Researcher: The target is a YokE-like PH domain-containing protein from Actinomycetes: MGVPGIPPYEVFATDTTLLCFDGRVLEVFGFNDTHRYHVRQEPRLEFDSGRRPRMSIVTGRDYRHTFSYDPHRLDGLRALADLLARSRPEPPSL

The starting nanobody, numbered sequentially along its chain, is: EVQLVESGGGVVQPGGSLRLSCAASGFTSNTPYDYWYRQAAGIERELIASIIFGDRTRYVDSVKGRFTISRDNSENTMYLQMNSLRAEDTGLYYCAKLDPSSSDGVVTRYTMKYWGQGTLVTVSS

Modelled complex:
Amino acid sequence: MGVPGIPPYEVFATDTTLLCFDGRVLEVFGFNDTHRYHVRQEPRLEFDSGRRPRMSIVTGRDYRHTFSYDPHRLDGLRALADLLARSRPEPPSL
Amino acid sequence: EVQLVESGGGVVQPGGSLRLSCAASGFTSNTPYDYWYRQAAGIERELIASIIFGDRTRYVDSVKGRFTISRDNSENTMYLQMNSLRAEDTGLYYCAKLDPSSSDGVVTRYTMKYWGQGTLVTVSS
Repeated sequence: MGVPGIPPYEVFATDTTLLCFDGRVLEVFGFNDTHRYHVRQEPRLEFDSGRRPRMSIVTGRDYRHTFSYDPHRLDGLRALADLLARSRPEPPSL
Repeated sequence: EVQLVESGGGVVQPGGSLRLSCAASGFTSNTPYDYWYRQAAGIERELIASIIFGDRTRYVDSVKGRFTISRDNSENTMYLQMNSLRAEDTGLYYCAKLDPSSSDGVVTRYTMKYWGQGTLVTVSS
């Protein structure tokens, strides 16, 4: 496990995909695109380690953004998943 | 030979400004993952700002709104504009570059492939 952090935290999924979290915004830099998620969208990470390892950013009801990850980087990616879960805003009061 | 050279450090009063430069030479390919770190006496180097792909910037909370990182790709030079300087900003400032093919994925001060020698910034009256 790398140094699990408090933000800022940066980890590569592959050589061309970088995930960055500053405590408020998760940014995913792909080869030629960028996706941003504010903590209020409650982004979470899901991993599929089948024949072709894939991971997804999941928000809301149906949003999913899926891309490859290198298995040897999984520990650092799971640390980011945990950090995002701990950074989730409290639900609004009823 | 790959080299990173910082410049622009100096002595400045609180509230003042400095602009640091990091000139890169000897790279055979573009490595668009550029970082500024600083090191106060007795502490480990800390990340303060990054710029990736020449335009995607990040800052730690303690410098947000005061520091601006930028890059001039035609000169292969990165800059750090530091405004509203405080005594706590005193330290050695290092530029660093990451080569993602040589890392285990997590970006820390220990995974940087290239470092400059540092330039000293002193904020005092």

Modeller: All structures and binding effects here are computed rather than measured.

Researcher: The binder's V106, in CDR3, rests against target Y9. Is binding predicted to be weaker or stronger with V106D?

Modeller: Much weaker. No reliable binding arrangement emerges. Aspartate probably puts a charge where the target's aromatic ring favors a nonpolar neighbor.

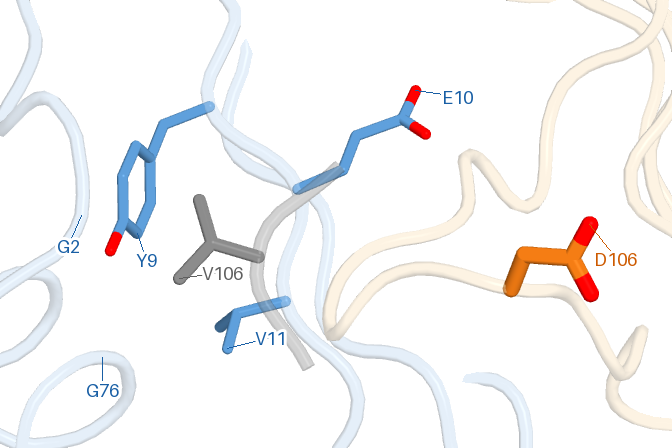
V106D laid onto the earlier pose near target Y9 and V11, with the old side chain gray, the new one orange and target residues blue. Throughout, dashed lines are the polar contacts of just the one model drawn; the text goes by what most predictions agree on, which may be fewer bonds.

Researcher: In CDR2, R58 touches target C20 and F29 and forms a salt bridge with E27. Is R58N a predicted upgrade?

Modeller: No, a downgrade, with the binder's placement uncertain. Asparagine is shorter and neutral, so it likely forfeits both reach and charge pairing.

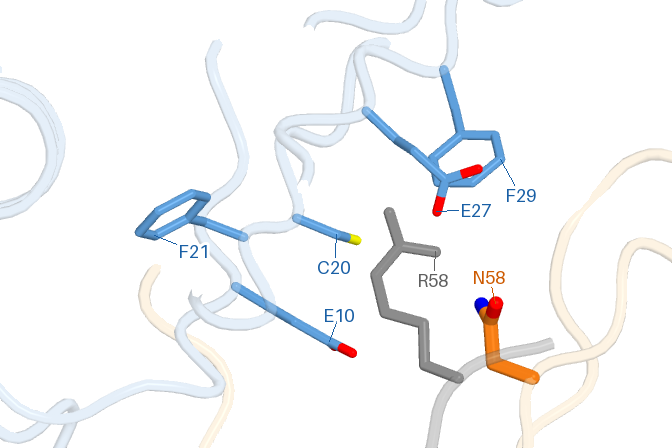
R58N near target C20, E27 and F29.

Researcher: In CDR3, D104 grazes target H72 and R73, while G105 hydrogen-bonds backbone to backbone with target F12. Should D104S with G105Y weaken or strengthen the grip?

Modeller: It greatly weakens the predicted grip, leaving no dependable pose. Tyrosine may crowd the backbone pairing, though this design cannot separate the changes.

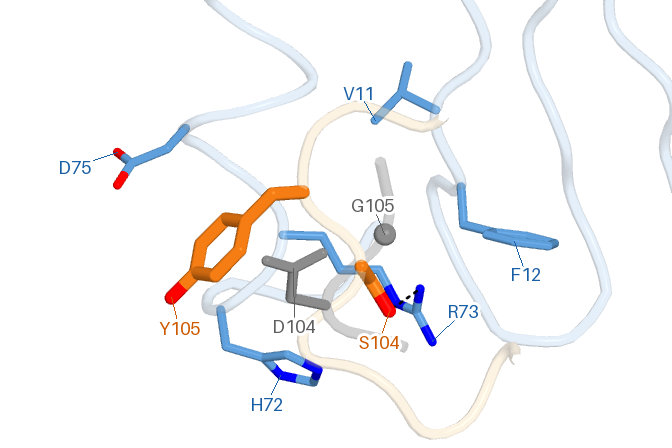
G105Y and D104S near target F12, H72 and R73.

Researcher: Y35 in CDR1 hydrogen-bonds to target E10, S103 skims target F12, H72 and R73, and G105 pairs with F12. Characterise the outcome of Y35V, S103G and G105R.

Modeller: Impaired predicted binding, without a trustworthy pose. Losing the tyrosine hydroxyl or altering CDR3's flexibility could each contribute.

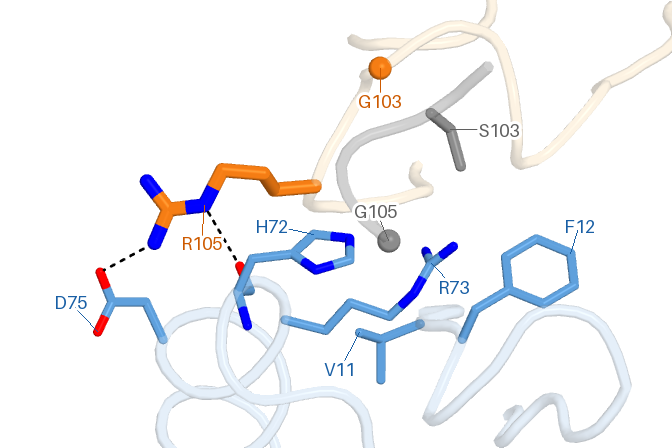
G105R and S103G near target F12, H72 and R73.

Researcher: The binder's P100 touches target F12, and its backbone hydrogen-bonds to target R73. R58 and G105 hold target E27 and F12. Do R58K, P100F and G105D tighten or loosen the modelled complex?

Modeller: They loosen it considerably, and the geometry is unresolved. Lysine keeps the charge, so shorter reach or a distorted CDR3 may be responsible.

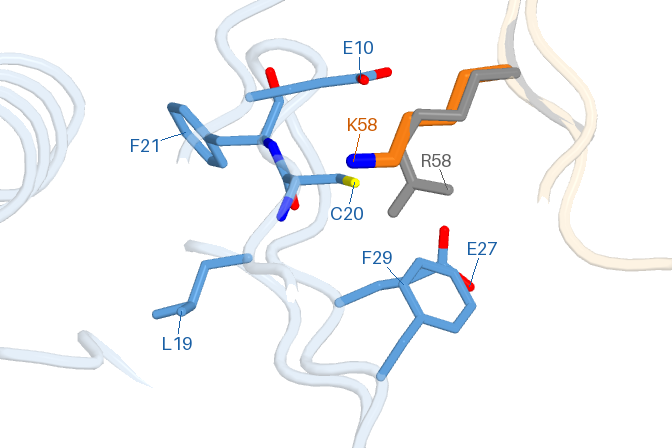
R58K laid onto the earlier pose near target C20, E27 and F29.

Researcher: S101 in CDR3 brushes target D15. Weaker or stronger with S101D?

Modeller: Weaker, as predicted. The aspartate gains a salt bridge with target R73 but sits near the negative D15, and repulsion plausibly outweighs the gain.

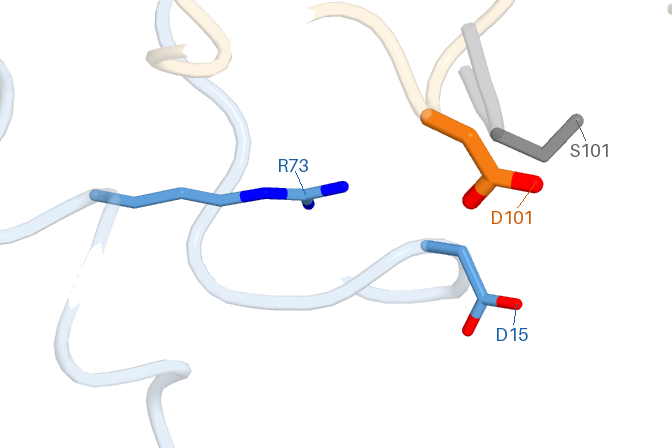
S101D near target D15 and R73.

Researcher: Returning to the proline that meets target F12 and R73, is P100M an upgrade?

Modeller: No, more of a predicted sidegrade, so proline stays. Methionine still touches F12 but loses the R73 bond. Binder Y35 releases target E10, while V106 reaches target V11. These shifts may roughly cancel.

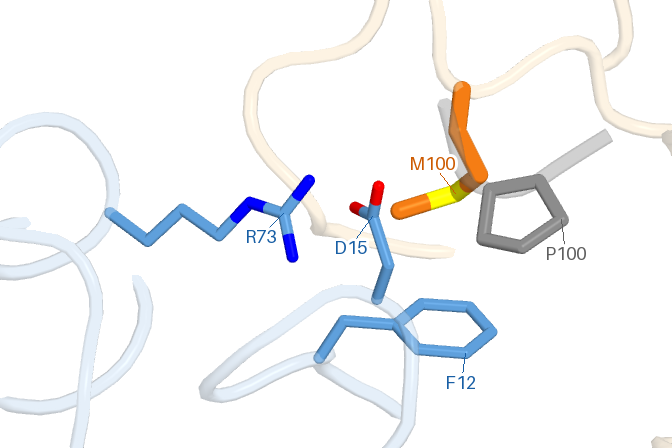
P100M near target F12, D15 and R73.

Researcher: R58 pairs with target E27, and D104 lightly contacts target H72 and R73. Does R58N with D104Y weaken or strengthen the grip?

Modeller: It sharply weakens the computed grip, with no settled pose. The drop exceeds that of R58N alone, suggesting the bulky tyrosine adds a cost.

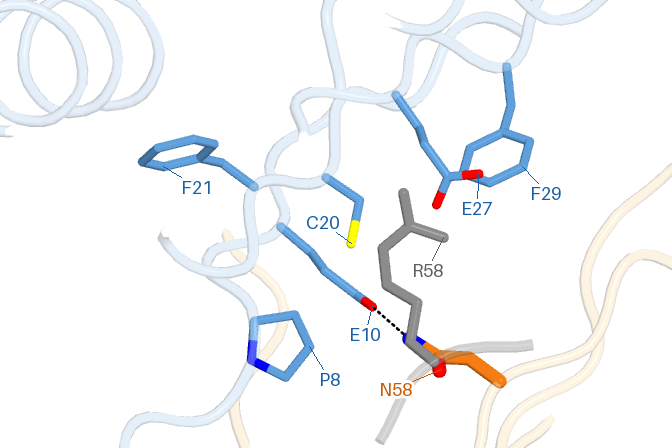
R58N near target E10, C20, E27 and F29.

Researcher: In CDR2, F53 lies against target F29, and G54 has no stable contact. Characterise the outcome of F53W with G54R.

Modeller: Improved predicted binding, making this the best design so far. Tryptophan covers target T16, L18, F29 and G30 and hydrogen-bonds to G30's backbone. R54 only grazes target F31 and N32, and Y35 loses its bond to target E10. The larger ring and its NH donor could explain the gain, but neither change is isolated.

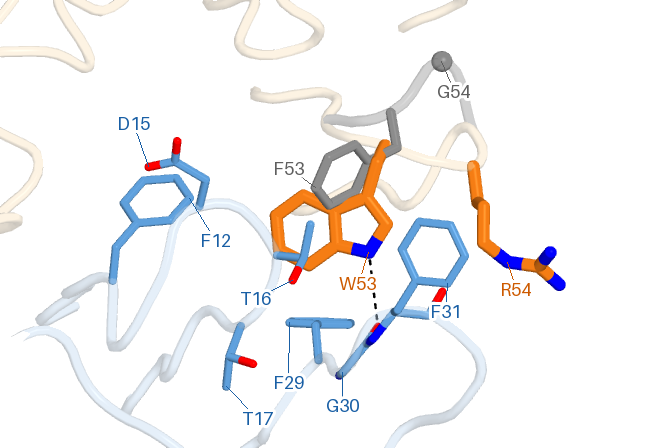
F53W and G54R near target T16, F29, G30 and F31, with the old binder laid onto the new pose.

Researcher: Neighboring I52 nestles against target L18 and F29. Does I52R tighten or loosen the modelled complex?

Modeller: It loosens it. Arginine forms a salt bridge with target E10 and touches L18 and C20. However, binder W53 loses target G30, and R58 trades a bridge with target E10 for D22. The long, charged side chain seems to disturb its neighbors.

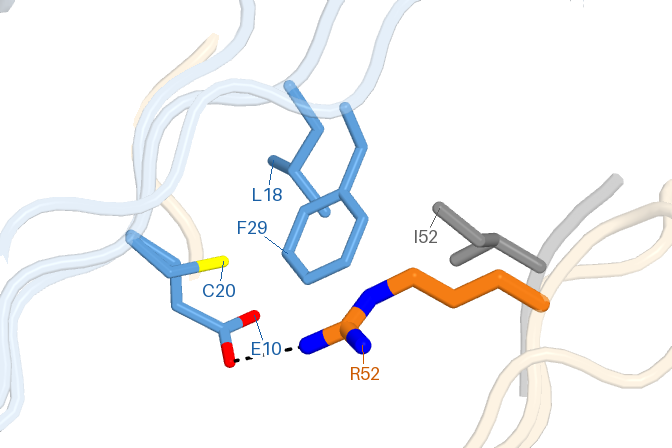
I52R near target E10, L18, C20 and F29.

Researcher: V107 in CDR3 touches target E10 and F12, pairing backbones with E10. Weaker or stronger with V107T?

Modeller: Predicted to be far weaker, with no reliable placement. Threonine is nearly valine's shape, so burying its hydroxyl is the likely penalty.

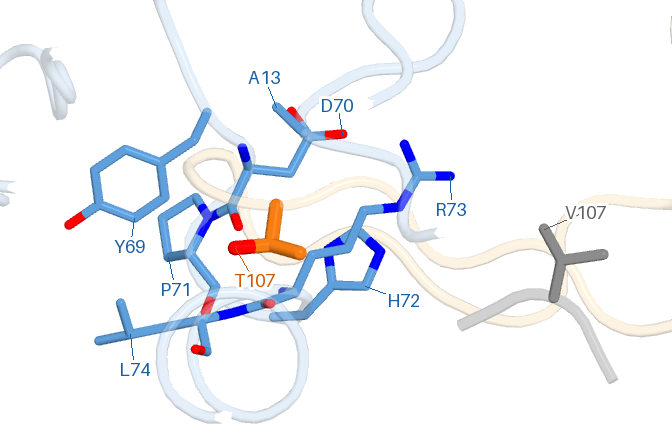
V107T laid onto the earlier pose, with target A13, Y69, H72 and R73.

Researcher: T108 in CDR3 has no lasting target contact. Is T108N an upgrade?

Modeller: Yes, a predicted upgrade, and it joins the best design so far. Asparagine makes no lasting contact either, so the contacts do not explain this.

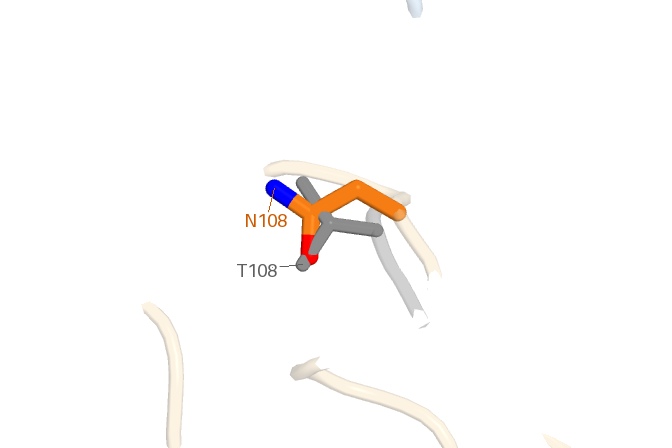
T108N, with no target residue close enough to draw.

Researcher: Binder Y35 and N108 now lack steady contacts, while L98 in CDR3 touches target F12. Do Y35R, L98F and N108T weaken or strengthen the grip?

Modeller: They strengthen the predicted grip, and all carry forward, undoing T108N. R35 forms a salt bridge with target E10, F98 meets F12, and T108 stays clear. Binder Y33 gains target L18 and a hydrogen bond to E10, losing one to D15's backbone. Charge pairing and aromatic packing may both help.

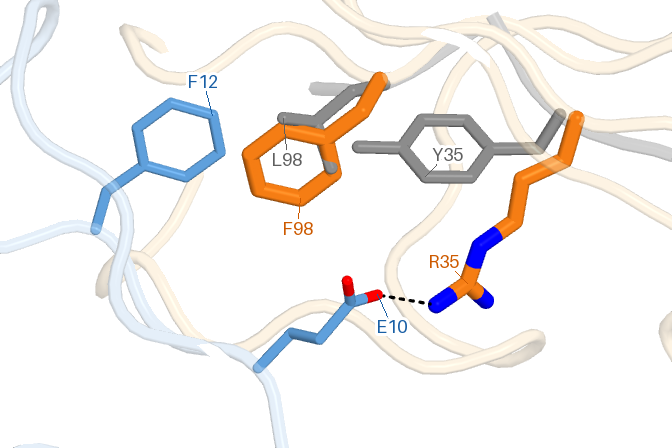
L98F and Y35R near target E10 and F12.

Researcher: R54 skims target F31 and N32, and F98 leans on target F12. Do R54N and F98Y tighten or loosen the modelled complex?

Modeller: They loosen it greatly. N54 hydrogen-bonds to target F31's backbone and Y98 retains F12, but binder I52 loses target L18, P100 loses F12, and W53 loses its G30 bond. Either change might displace these neighbors.

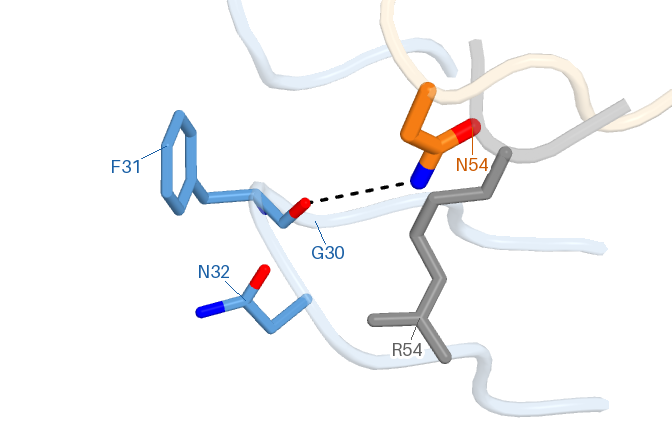
R54N near target G30, F31 and N32.

Researcher: The binder's S29, in CDR1, has no consistent target contact. Weaker or stronger with S29F?

Modeller: Much weaker in the prediction. The new ring finds no steady partner, and binder W53 loses target F29. An indirect effect through loop shape is possible.

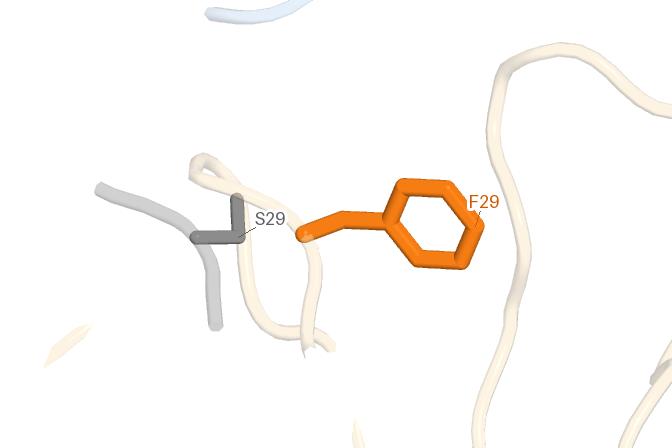
S29F, with no target residue close enough to draw.

Researcher: D104 still just brushes target H72 and R73. Is D104S alone an upgrade?

Modeller: No, a predicted sidegrade, so aspartate stays. Serine grazes R73, and the charge seems dispensable. That points to G105Y in their earlier pairing, although the background differs.

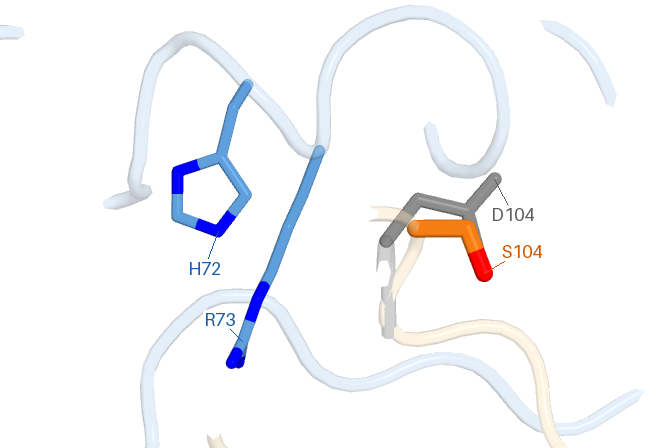
D104S near target H72 and R73.

Researcher: W53 now spans target F12, T16, L18 and F29 through F31. R56 in CDR2 touches target F29 and hydrogen-bonds to T34, and D104 skims target H72 and R73. Do W53R, R56H and D104S weaken or strengthen the grip?

Modeller: They weaken the modelled grip, and the binder shifts. R53 keeps only the bond to target G30's backbone, H56 keeps F29 but loses T34, and S104 grazes target V11 and R73. Lost aromatic packing is a plausible cause.

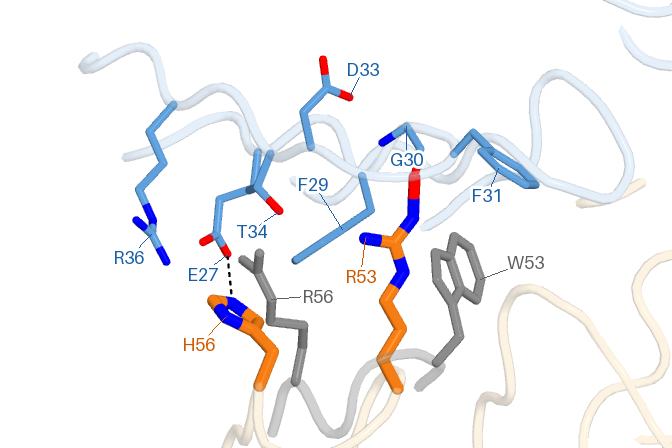
W53R and R56H near target F29, G30 and T34.

Researcher: Characterise the outcome of W53R alone, removing the ring from that same patch.

Modeller: Severely impaired predicted binding. Arginine retains target F29 and the G30 bond but loses the wider packing, suggesting that bond is insufficient. Binder R56 loses target T34 and approaches both E27 and the positive R36. Avoiding that repulsion might explain the milder loss when R56H is included.

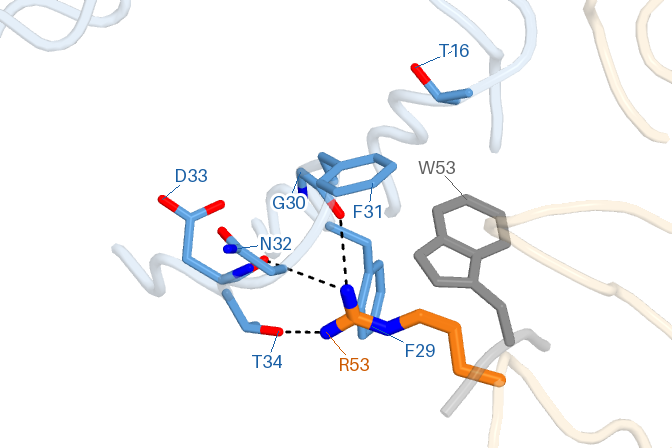
W53R near target T16, F29, G30 and F31.

Researcher: In CDR1, T31 touches target T16 and F31 and hydrogen-bonds to D15's backbone. Y33 hydrogen-bonds to target E10 and lies against E10, F12 and L18. Do T31V and Y33V tighten or loosen the modelled complex?

Modeller: They loosen it substantially. V31 disengages and V33 keeps only F12, which binder P32 now touches too. Losing both hydroxyls and the ring probably matters, though their shares are unknown.

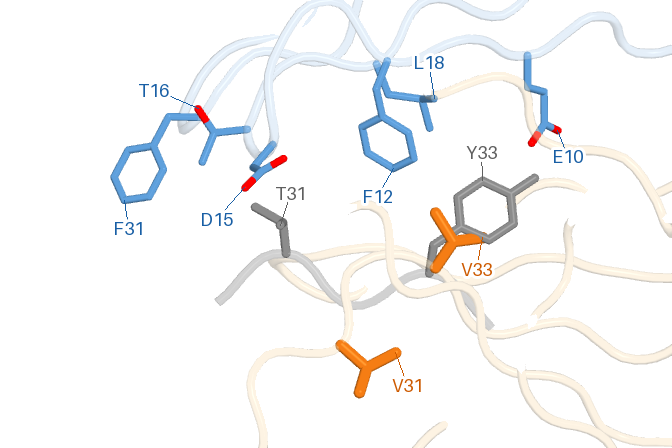
T31V and Y33V near target E10, F12, D15 and T16.

Researcher: Which design is best overall?

Modeller: The one carrying Y35R, F53W, G54R and L98F, predicted to bind far better than the start, with a confidently modelled interface: EVQLVESGGGVVQPGGSLRLSCAASGFTSNTPYDRWYRQAAGIERELIASIIWRDRTRYVDSVKGRFTISRDNSENTMYLQMNSLRAEDTGLYYCAKFDPSSSDGVVTRYTMKYWGQGTLVTVSS

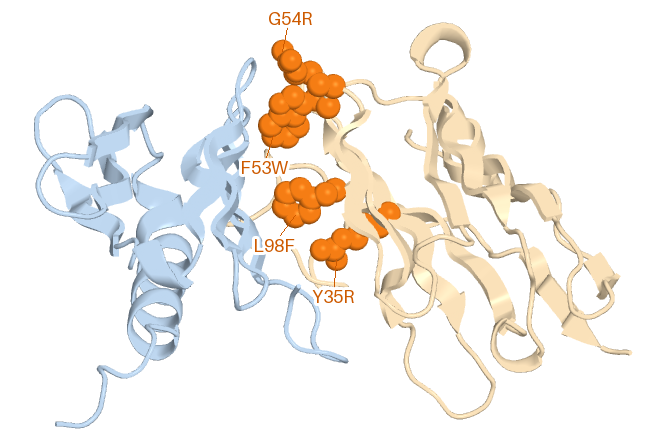
The final complex, target pale blue and binder pale orange, with side chains that differ from the start as orange spheres.

Researcher: What does this target want from a binder?

Modeller: The predictions favor nonpolar cover over target F12, L18 and F29, supplied by isoleucine at binder position 52, tryptophan at 53 and, less certainly, aromatics at 33 and 98. In CDR3, they favor glycine at 105 and valines at 106 and 107, running along the target strand from Y9 to F12 with backbone hydrogen bonds.

Around that core, the favored design pairs arginines 35 and 58 with target E10 and E27, and keeps hydrogen bonds from binder T31, Y33 and R56. Methionine at 100 and serine at 104 appear tolerated. The predictions argue against charged or small polar replacements at 52, 53, 106 and 107, an acid beside target D15, and bulk at binder position 29 and probably 105. A new salt bridge offers no assured gain when it brings repulsion or costs packing.